Mutational analysis of a nanobody interface with transcription factor E

A binder to a largely helical protein surface must cover exposed hydrocarbon while finding partners for the polar groups that lose their water. The site studied here, on the HTH TFE/IIEalpha-type domain of transcription factor E from Pyrobaculum aerophilum, posed this problem with a mixture of aliphatic, aromatic and charged side chains. All structures and outcomes were computed, and none was tested by experiment.

Target sequence: MKDVYLYIVEKSVAWEFDSPEYGRLARKVAEMLYERKEDLTDDRIAILLNISTAETRRILQYLMRLNLVGVKKRTTEDYRIEYTWYVDDEIIK

Starting nanobody (VHH) sequence: QVQLVESGGGLVQAGGSLRLSCTASGRGFSTYWMAWFRQAPGKEREFLATVHPSGSSTYYMDSVKGRFTISRDKGKNTVYLQMDSLKPEDTAVYYCTAIAVGGGLIFYWGQGTQVTVSS

Structure prediction before any mutation:
Amino acid sequence: MKDVYLYIVEKSVAWEFDSPEYGRLARKVAEMLYERKEDLTDDRIAILLNISTAETRRILQYLMRLNLVGVKKRTTEDYRIEYTWYVDDEIIK
Amino acid sequence: QVQLVESGGGLVQAGGSLRLSCTASGRGFSTYWMAWFRQAPGKEREFLATVHPSGSSTYYMDSVKGRFTISRDKGKNTVYLQMDSLKPEDTAVYYCTAIAVGGGLIFYWGQGTQVTVSS
Repeated sequence: MKDVYLYIVEKSVAWEFDSPEYGRLARKVAEMLYERKEDLTDDRIAILLNISTAETRRILQYLMRLNLVGVKKRTTEDYRIEYTWYVDDEIIK
Repeated sequence: QVQLVESGGGLVQAGGSLRLSCTASGRGFSTYWMAWFRQAPGKEREFLATVHPSGSSTYYMDSVKGRFTISRDKGKNTVYLQMDSLKPEDTAVYYCTAIAVGGGLIFYWGQGTQVTVSS
């Protein structure tokens, strides 16, 4: 299941963005979320993968439109909205 | 919803070849990723190969790469698995799978076809 999920992520992004490079980055993002089984912010994902936050956000927003990643929001103590991203078994049915 | 019917399974000697076919009925064939899985007795289902809806991109697991070829024919709503250089460890029930993307991944399964490779 993991391998087919990651391949679909890669090729869906590569097709949408007309960029094999974005496809490979999207696979890395999805793989990190899949293997860690923890919720991460886009900034944290960008740091861990050594890519820009802008690239990370673009990938995550597209994958969210396909329901290939999940997102949660929370209000921080300083009244900011924070988004955390995840992959779980409900995405693969 | 899509319905999938596999055919082409059977008994073959090691080193031989088989071609599996899977015909899809229902709407949306052109939008699905098509895939093949297999399940040997006492093992979990194993992903083998998939092909993009356009037919232009394929992916193979290492266990079958170079021996198996997935392809699709949009005009016939059919996906194929060409299996060459078969080994006894390829003995399994082979499943055709359609994968819908957009509400997560939704898998539709055929009933399976038995492939038996004798030594």

Residues were numbered sequentially along each chain rather than by an antibody convention. In the starting model, the binder's CDR1 and CDR2 faced the target's helical residues Tyr7, Ile8, Lys11 and Trp15, while its framework covered Met1, Asp3 and Val4. CDR3 reached Ile8 and the target segments around Leu66 and Ile92. Each variant was made from, and compared with, the best design up to that point, termed the parent sequence.

G102E, in CDR3, was predicted to bind worse. The binder's Gly102 had made a backbone hydrogen bond to the target's Asn67, whereas glutamate only grazed Leu66. The added carboxylate apparently gained nothing in return.

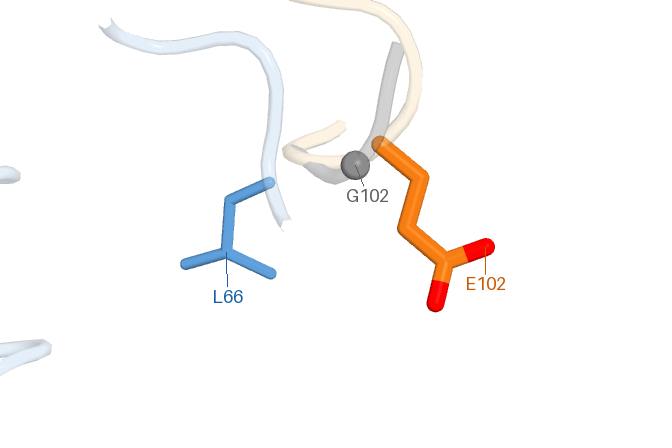
G102E near the target's Leu66, with the old side chain in gray, the new one in orange and target residues in blue. Each close-up shows one of several predicted models, with close polar atoms joined by dashes; some don't hold up in repeat predictions, and the text doesn't count them.

With S54L+G103M+G104F, predicted affinity fell sharply, and the complex could not be modelled reliably. In the parent sequence, CDR2's Ser54 had touched the target's Trp15, and CDR3's Gly104 had bonded to the backbone of Leu66. Bulky replacements for adjacent glycines may have distorted CDR3, although no mutation was isolated.

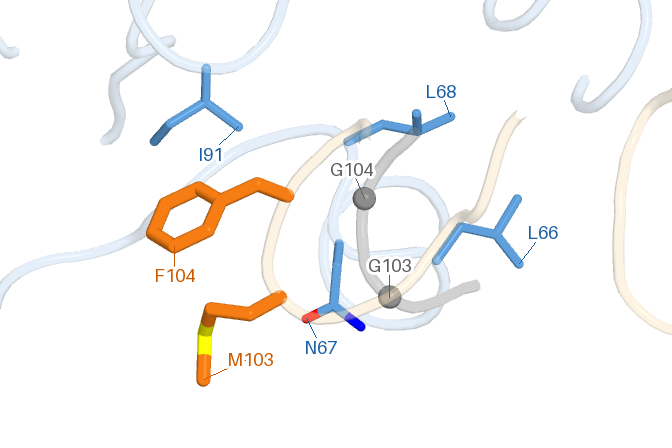
G104F and G103M beside the target's Leu66, Asn67, Leu68 and Ile91.

The calculation disfavored T58I+G102E+G103S. The binder's Ile58 and Glu102 kept the backbone hydrogen bonds to the target's Tyr7 and Asn67, Ser103 stayed peripheral, and His52 lost the target's Trp15. Because the Asn67 bond survived here, its loss was unlikely to be a general explanation for poor results with glutamate.

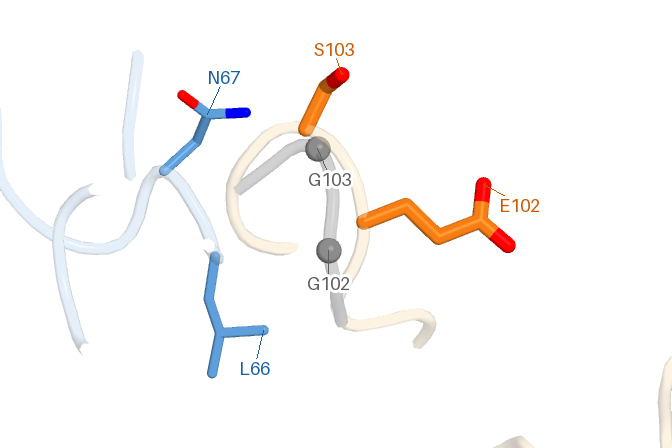
G102E and G103S beside the target's Leu66 and Asn67.

L105F was predicted to be strongly deleterious. Leu105 of CDR3 had nestled among the target's Tyr5, Ile8, Leu68 and Ile92. Phenylalanine retained these neighbours and added Val4, but the binder's Gly104 lost its backbone bond to Leu66. The larger, rigid ring probably displaced the loop.

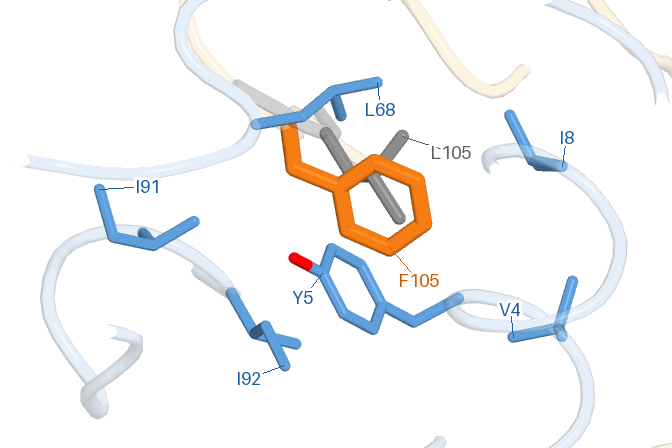
L105F among the target's Val4, Tyr5, Ile8, Leu68, Ile91 and Ile92.

Y59N+G103A was predicted to be neutral. Asparagine in CDR2 lay against the target's Tyr7 as tyrosine had, and the binder's Ala103 gained a backbone hydrogen bond to Lys93. Unless opposing effects cancelled, the aromatic ring at position 59 was dispensable. The parent sequence was retained.

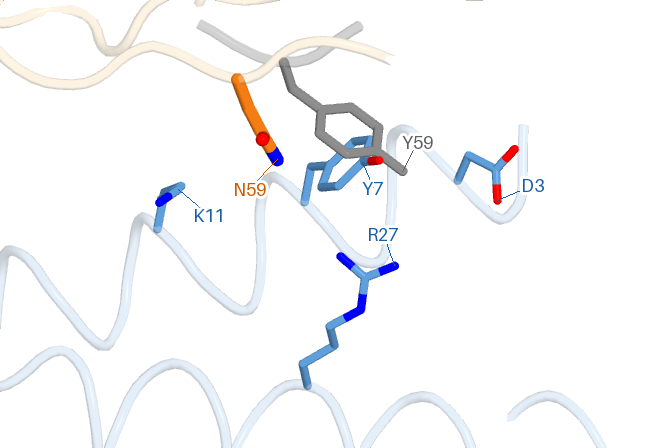
Y59N with the target's Asp3, Tyr7, Lys11 and Arg27.

Predicted affinity rose with W33F, in CDR1. Like tryptophan, phenylalanine contacted the target's Tyr7, Ile8 and Lys11. A backbone hydrogen bond to Tyr7 shifted from the binder's Thr58 to Ser57, which also reached Lys11, and the binder's Val101 gained Ile8. The smaller ring may have let the adjoining loops settle closer to the helix. This variant became the parent sequence.

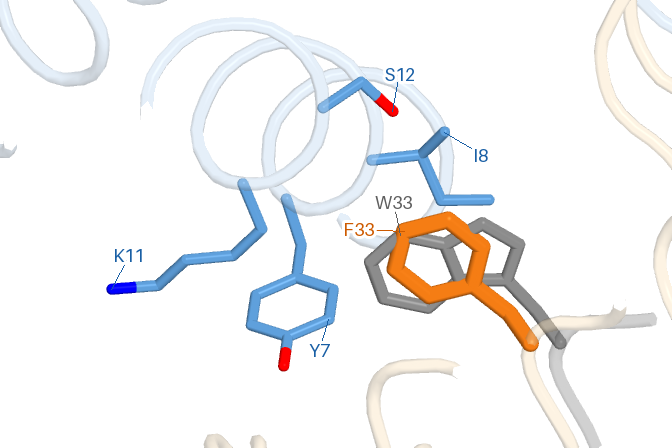
W33F against the target's Tyr7, Ile8, Lys11 and Ser12.

F33V+S56T was predicted to bind worse. Valine kept only the target's Ile8, and threonine in CDR2 lost a faint contact with Trp15. New contacts from the binder's Phe47 to Asp3 and His52 to Tyr7 did not compensate. Valine was plausibly too short to span the helix face, although S56T may have contributed.

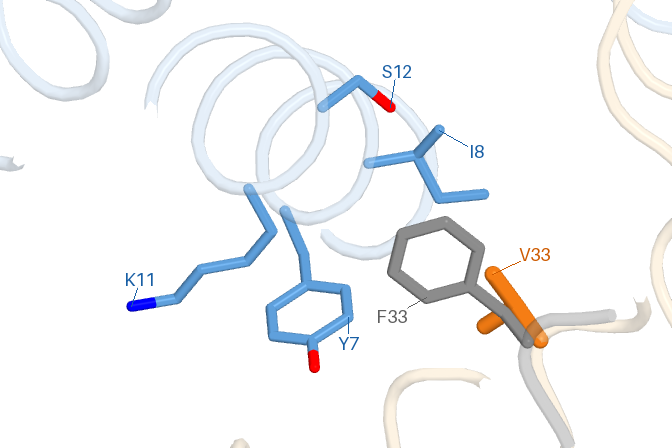
F33V with the target's Tyr7, Ile8, Lys11 and Ser12.

H52L+G102H+G103Q was heavily disfavored by the calculation. Leucine in CDR2 kept the target's Lys11 but lost Trp15, as did the neighbouring Ser54. In CDR3, Gln103 hydrogen-bonded to Asn67 in place of residue 102, and Leu105 lost its backbone bond to Lys93. Both loops were disturbed, leaving the cause unresolved.

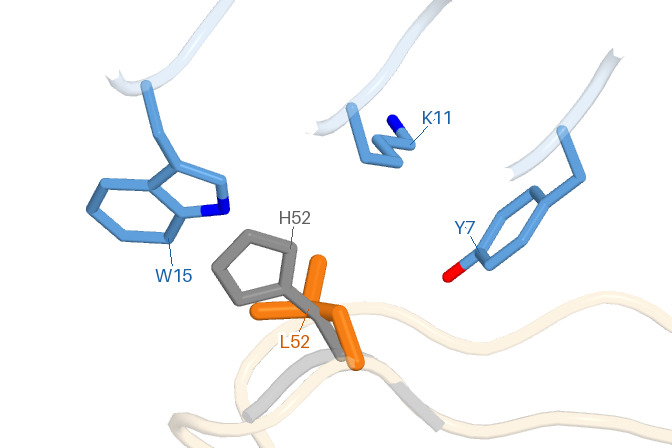
H52L with the target's Tyr7, Lys11 and Trp15.

G104I alone caused a large fall in predicted affinity and left the binding mode uncertain. The binder's glycine had paired with the backbone of the target's Leu66. A branched side chain presumably lacked either the room or the conformational freedom to do the same.

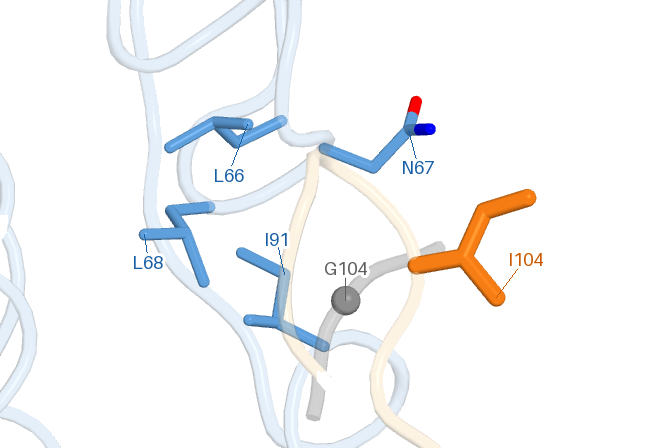
G104I, laid onto the earlier design's pose, beside the target's Leu66, Asn67, Leu68 and Ile91.

I99V+G102N+G104P, all in CDR3, was predicted to bind much worse. Valine still met the target's Ile8, but Asn102 lost the Asn67 bond, Pro104 lost the Leu66 bond, and Leu105 released Lys93. Proline restricts the backbone and has no amide hydrogen to donate, making it a plausible contributor.

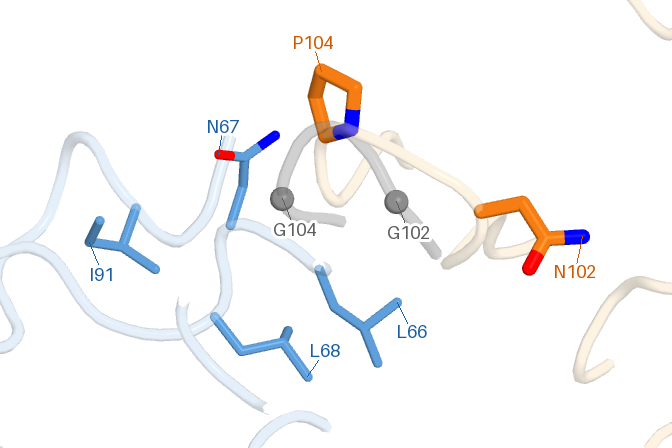
G104P and G102N near the target's Leu66, Asn67, Leu68 and Ile91.

For T58N+G103A+L105S, the predicted loss of affinity was large, and no dependable complex emerged. The binder's Thr58 and Gly103 had been marginal contacts, and G103A had been tolerated in another combination. Suspicion therefore fell on Ser105, too small and polar to replace leucine among the target's hydrophobic residues.

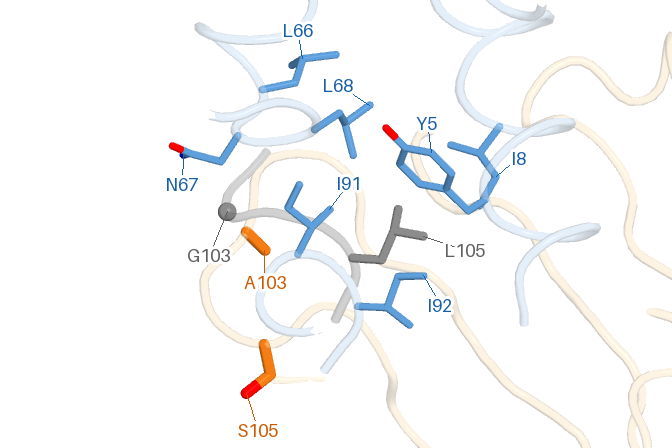
L105S and G103A, laid onto the earlier design's pose, near the target's Tyr5, Ile8, Leu66, Leu68 and Ile92.

H52D+S54Y+S57D, all in CDR2, was predicted to be beneficial. Asp57 preserved serine's hydrogen bonds to the target's Tyr7 and added a salt bridge to Lys11. Asp52 gave up histidine's contact with Lys11 but stayed against Trp15, as did Tyr54. Charge pairing and a broader aromatic surface could both have helped, and the mutations were carried forward together.

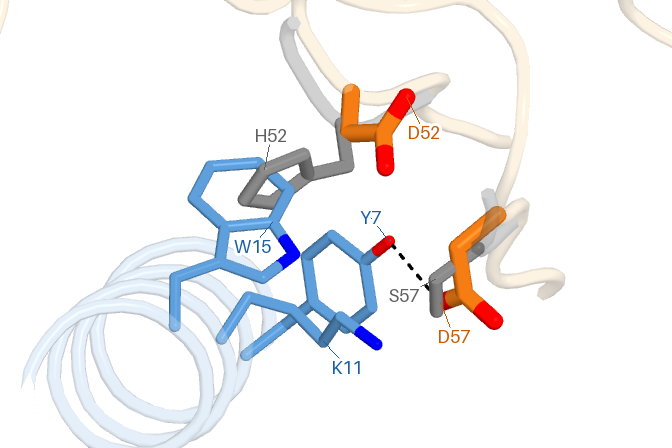
S57D and H52D with the target's Tyr7, Lys11 and Trp15.

G103R left predicted affinity essentially unchanged and was not adopted. Arginine, like glycine, only skimmed the target's Leu66 and Asn67, suggesting that this CDR3 side chain faced solvent. The binder's Asp52 lost Trp15 and its Val101 lost Leu66, without evident cost.

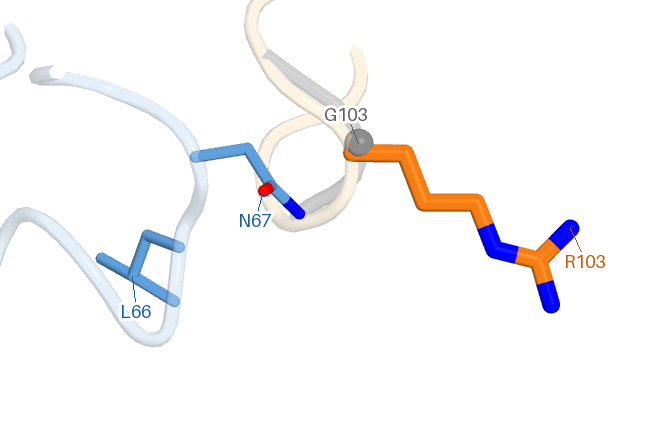
G103R beside the target's Leu66 and Asn67.

The variant D57L+G103L+L105V was predicted to be highly deleterious. The binder's Leu57 forfeited the Lys11 salt bridge and Tyr7 hydrogen bonds, while Val105 kept the target's Tyr5 but no longer reached Ile8 or Leu68. The binder's Phe33 also lost Tyr7 and Lys11. New backbone bonds to Lys93 apparently could not offset the damage in both regions.

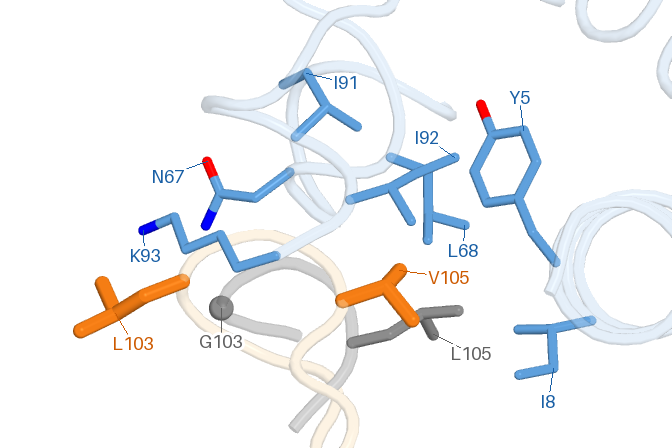
L105V and G103L near the target's Tyr5, Ile8, Asn67, Leu68 and Lys93.

Predicted affinity dropped steeply with G104A+L105P+F107L, for which the binder's placement was unreliable. The original CDR3 residues had bonded to the backbone of the target's Leu66 and Ile91 and covered a hydrophobic surface extending from Met1 to Leu68. The replacements probably altered both loop shape and side-chain fit.

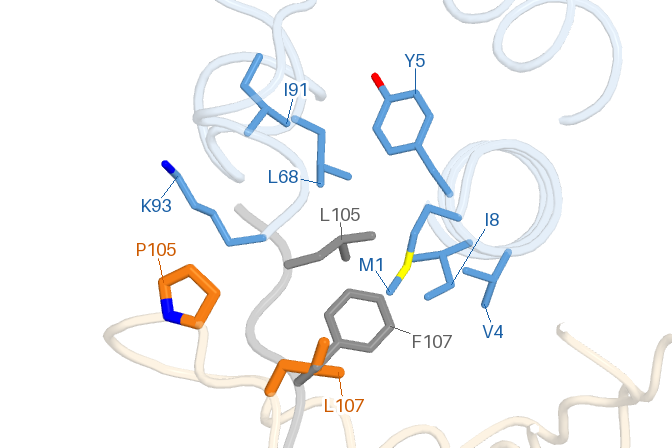
L105P and F107L, laid onto the earlier design's pose, near the target's Met1, Val4, Tyr5, Ile8 and Leu68.

P53L+Y54M+L105F was also predicted to bind far worse. In CDR2, Leu53 kept the target's Trp15, but Met54 lost it. The binder's Phe105 touched more hydrophobic residues than leucine yet lost the backbone bond to Ile91. Since L105F alone had been strongly disfavored, it may have accounted for much of the effect.

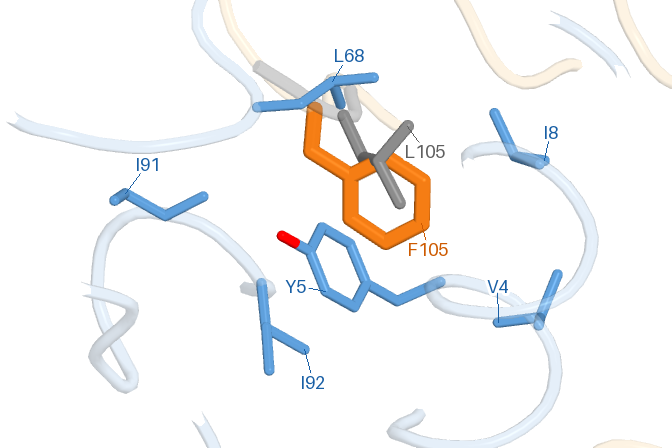
L105F with the target's Val4, Tyr5, Ile8, Leu68, Ile91 and Ile92.

The calculation strongly disfavored V101A+F107T. In CDR3, Val101 had contacted the target's Ile8, Leu66 and Leu68, and Phe107 had covered Met1 and Val4. Neither smaller replacement maintained a contact, and framework contacts with Met1 and Asp3 also disappeared, consistent with a loosening of the hydrophobic interface.

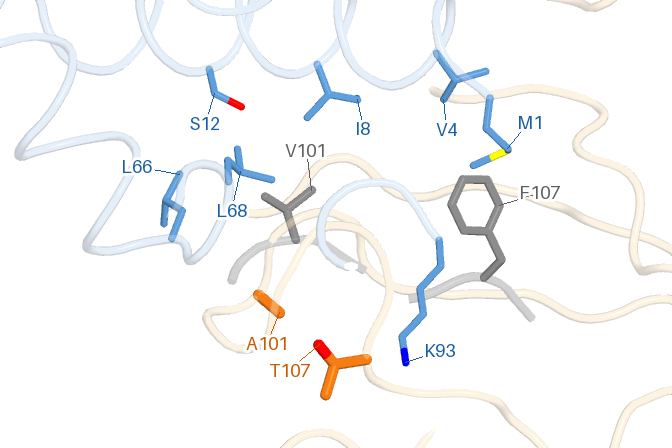
V101A and F107T with the target's Met1, Val4, Ile8, Leu66 and Leu68.

G55D+F107Y was predicted to bind better. In CDR2, Asp55 replaced an unengaged glycine and formed a salt bridge with the target's Lys11. The binder's Asp52 left Trp15 to pair with the same lysine, and Tyr54 gained a hydrogen bond to Ser12. In CDR3, Tyr107 kept Met1 and exchanged Val4 for Lys93, while Leu105 lost its backbone bond to Ile91. Improved charge complementarity was a plausible cause, but the mutations were not separated. Both were retained.

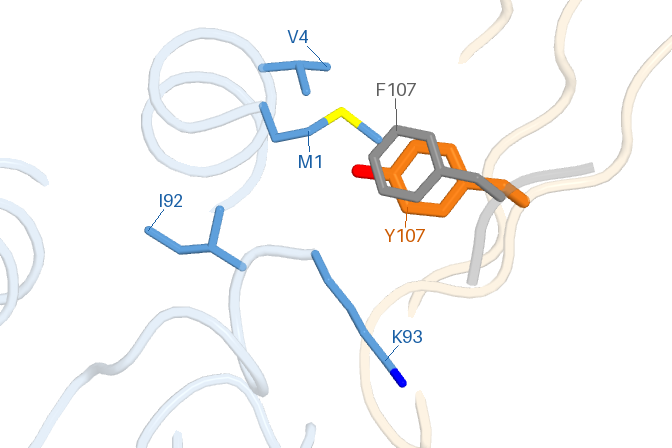
F107Y with the target's Met1, Val4, Ile92 and Lys93.

The best design overall thus carried W33F+H52D+S54Y+G55D+S57D+F107Y. Its interface was modelled with confidence, and it was predicted to bind far better than the starting nanobody.

Final sequence: QVQLVESGGGLVQAGGSLRLSCTASGRGFSTYFMAWFRQAPGKEREFLATVDPYDSDTYYMDSVKGRFTISRDKGKNTVYLQMDSLKPEDTAVYYCTAIAVGGGLIYYWGQGTQVTVSS

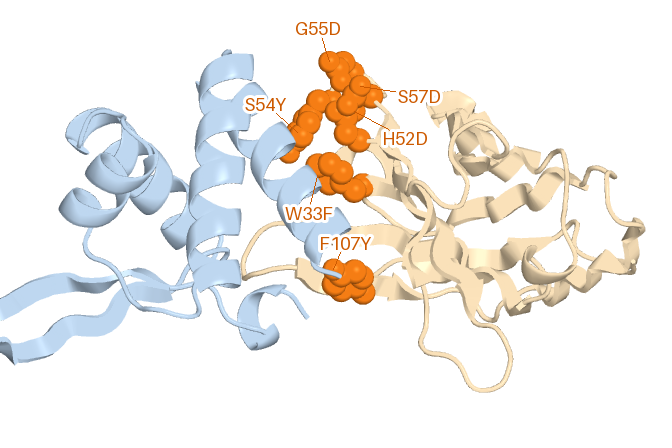
The final complex, with the target in pale blue, the binder in pale orange and side chains differing from the start as orange spheres.

Taken together, the predictions favored an acidic CDR2 and a closely fitted, hydrophobic CDR3. Aspartates at binder positions 52, 55 and 57 surrounded the target's Lys11, with Tyr54 against Ser12 and Trp15, although none of these was introduced alone. At binder position 33, phenylalanine was preferred to tryptophan for covering the target's Tyr7, Ile8 and Lys11.

In CDR3, the calculation favored Gly104 for backbone pairing with the target's Leu66, and Leu105 for the space among Tyr5, Ile8 and Leu68. Every variant altering either was predicted to bind far worse. The favored designs also kept Val101 against the target's Ile8 and Leu66, and an aromatic residue at position 107 over Met1. Binder position 103 tolerated substitution, whereas no variant replacing Gly102 was favored. The changes to avoid, according to the predictions, were those that constrained the CDR3 backbone, enlarged Leu105 or trimmed the side chains covering the target's hydrophobic surface.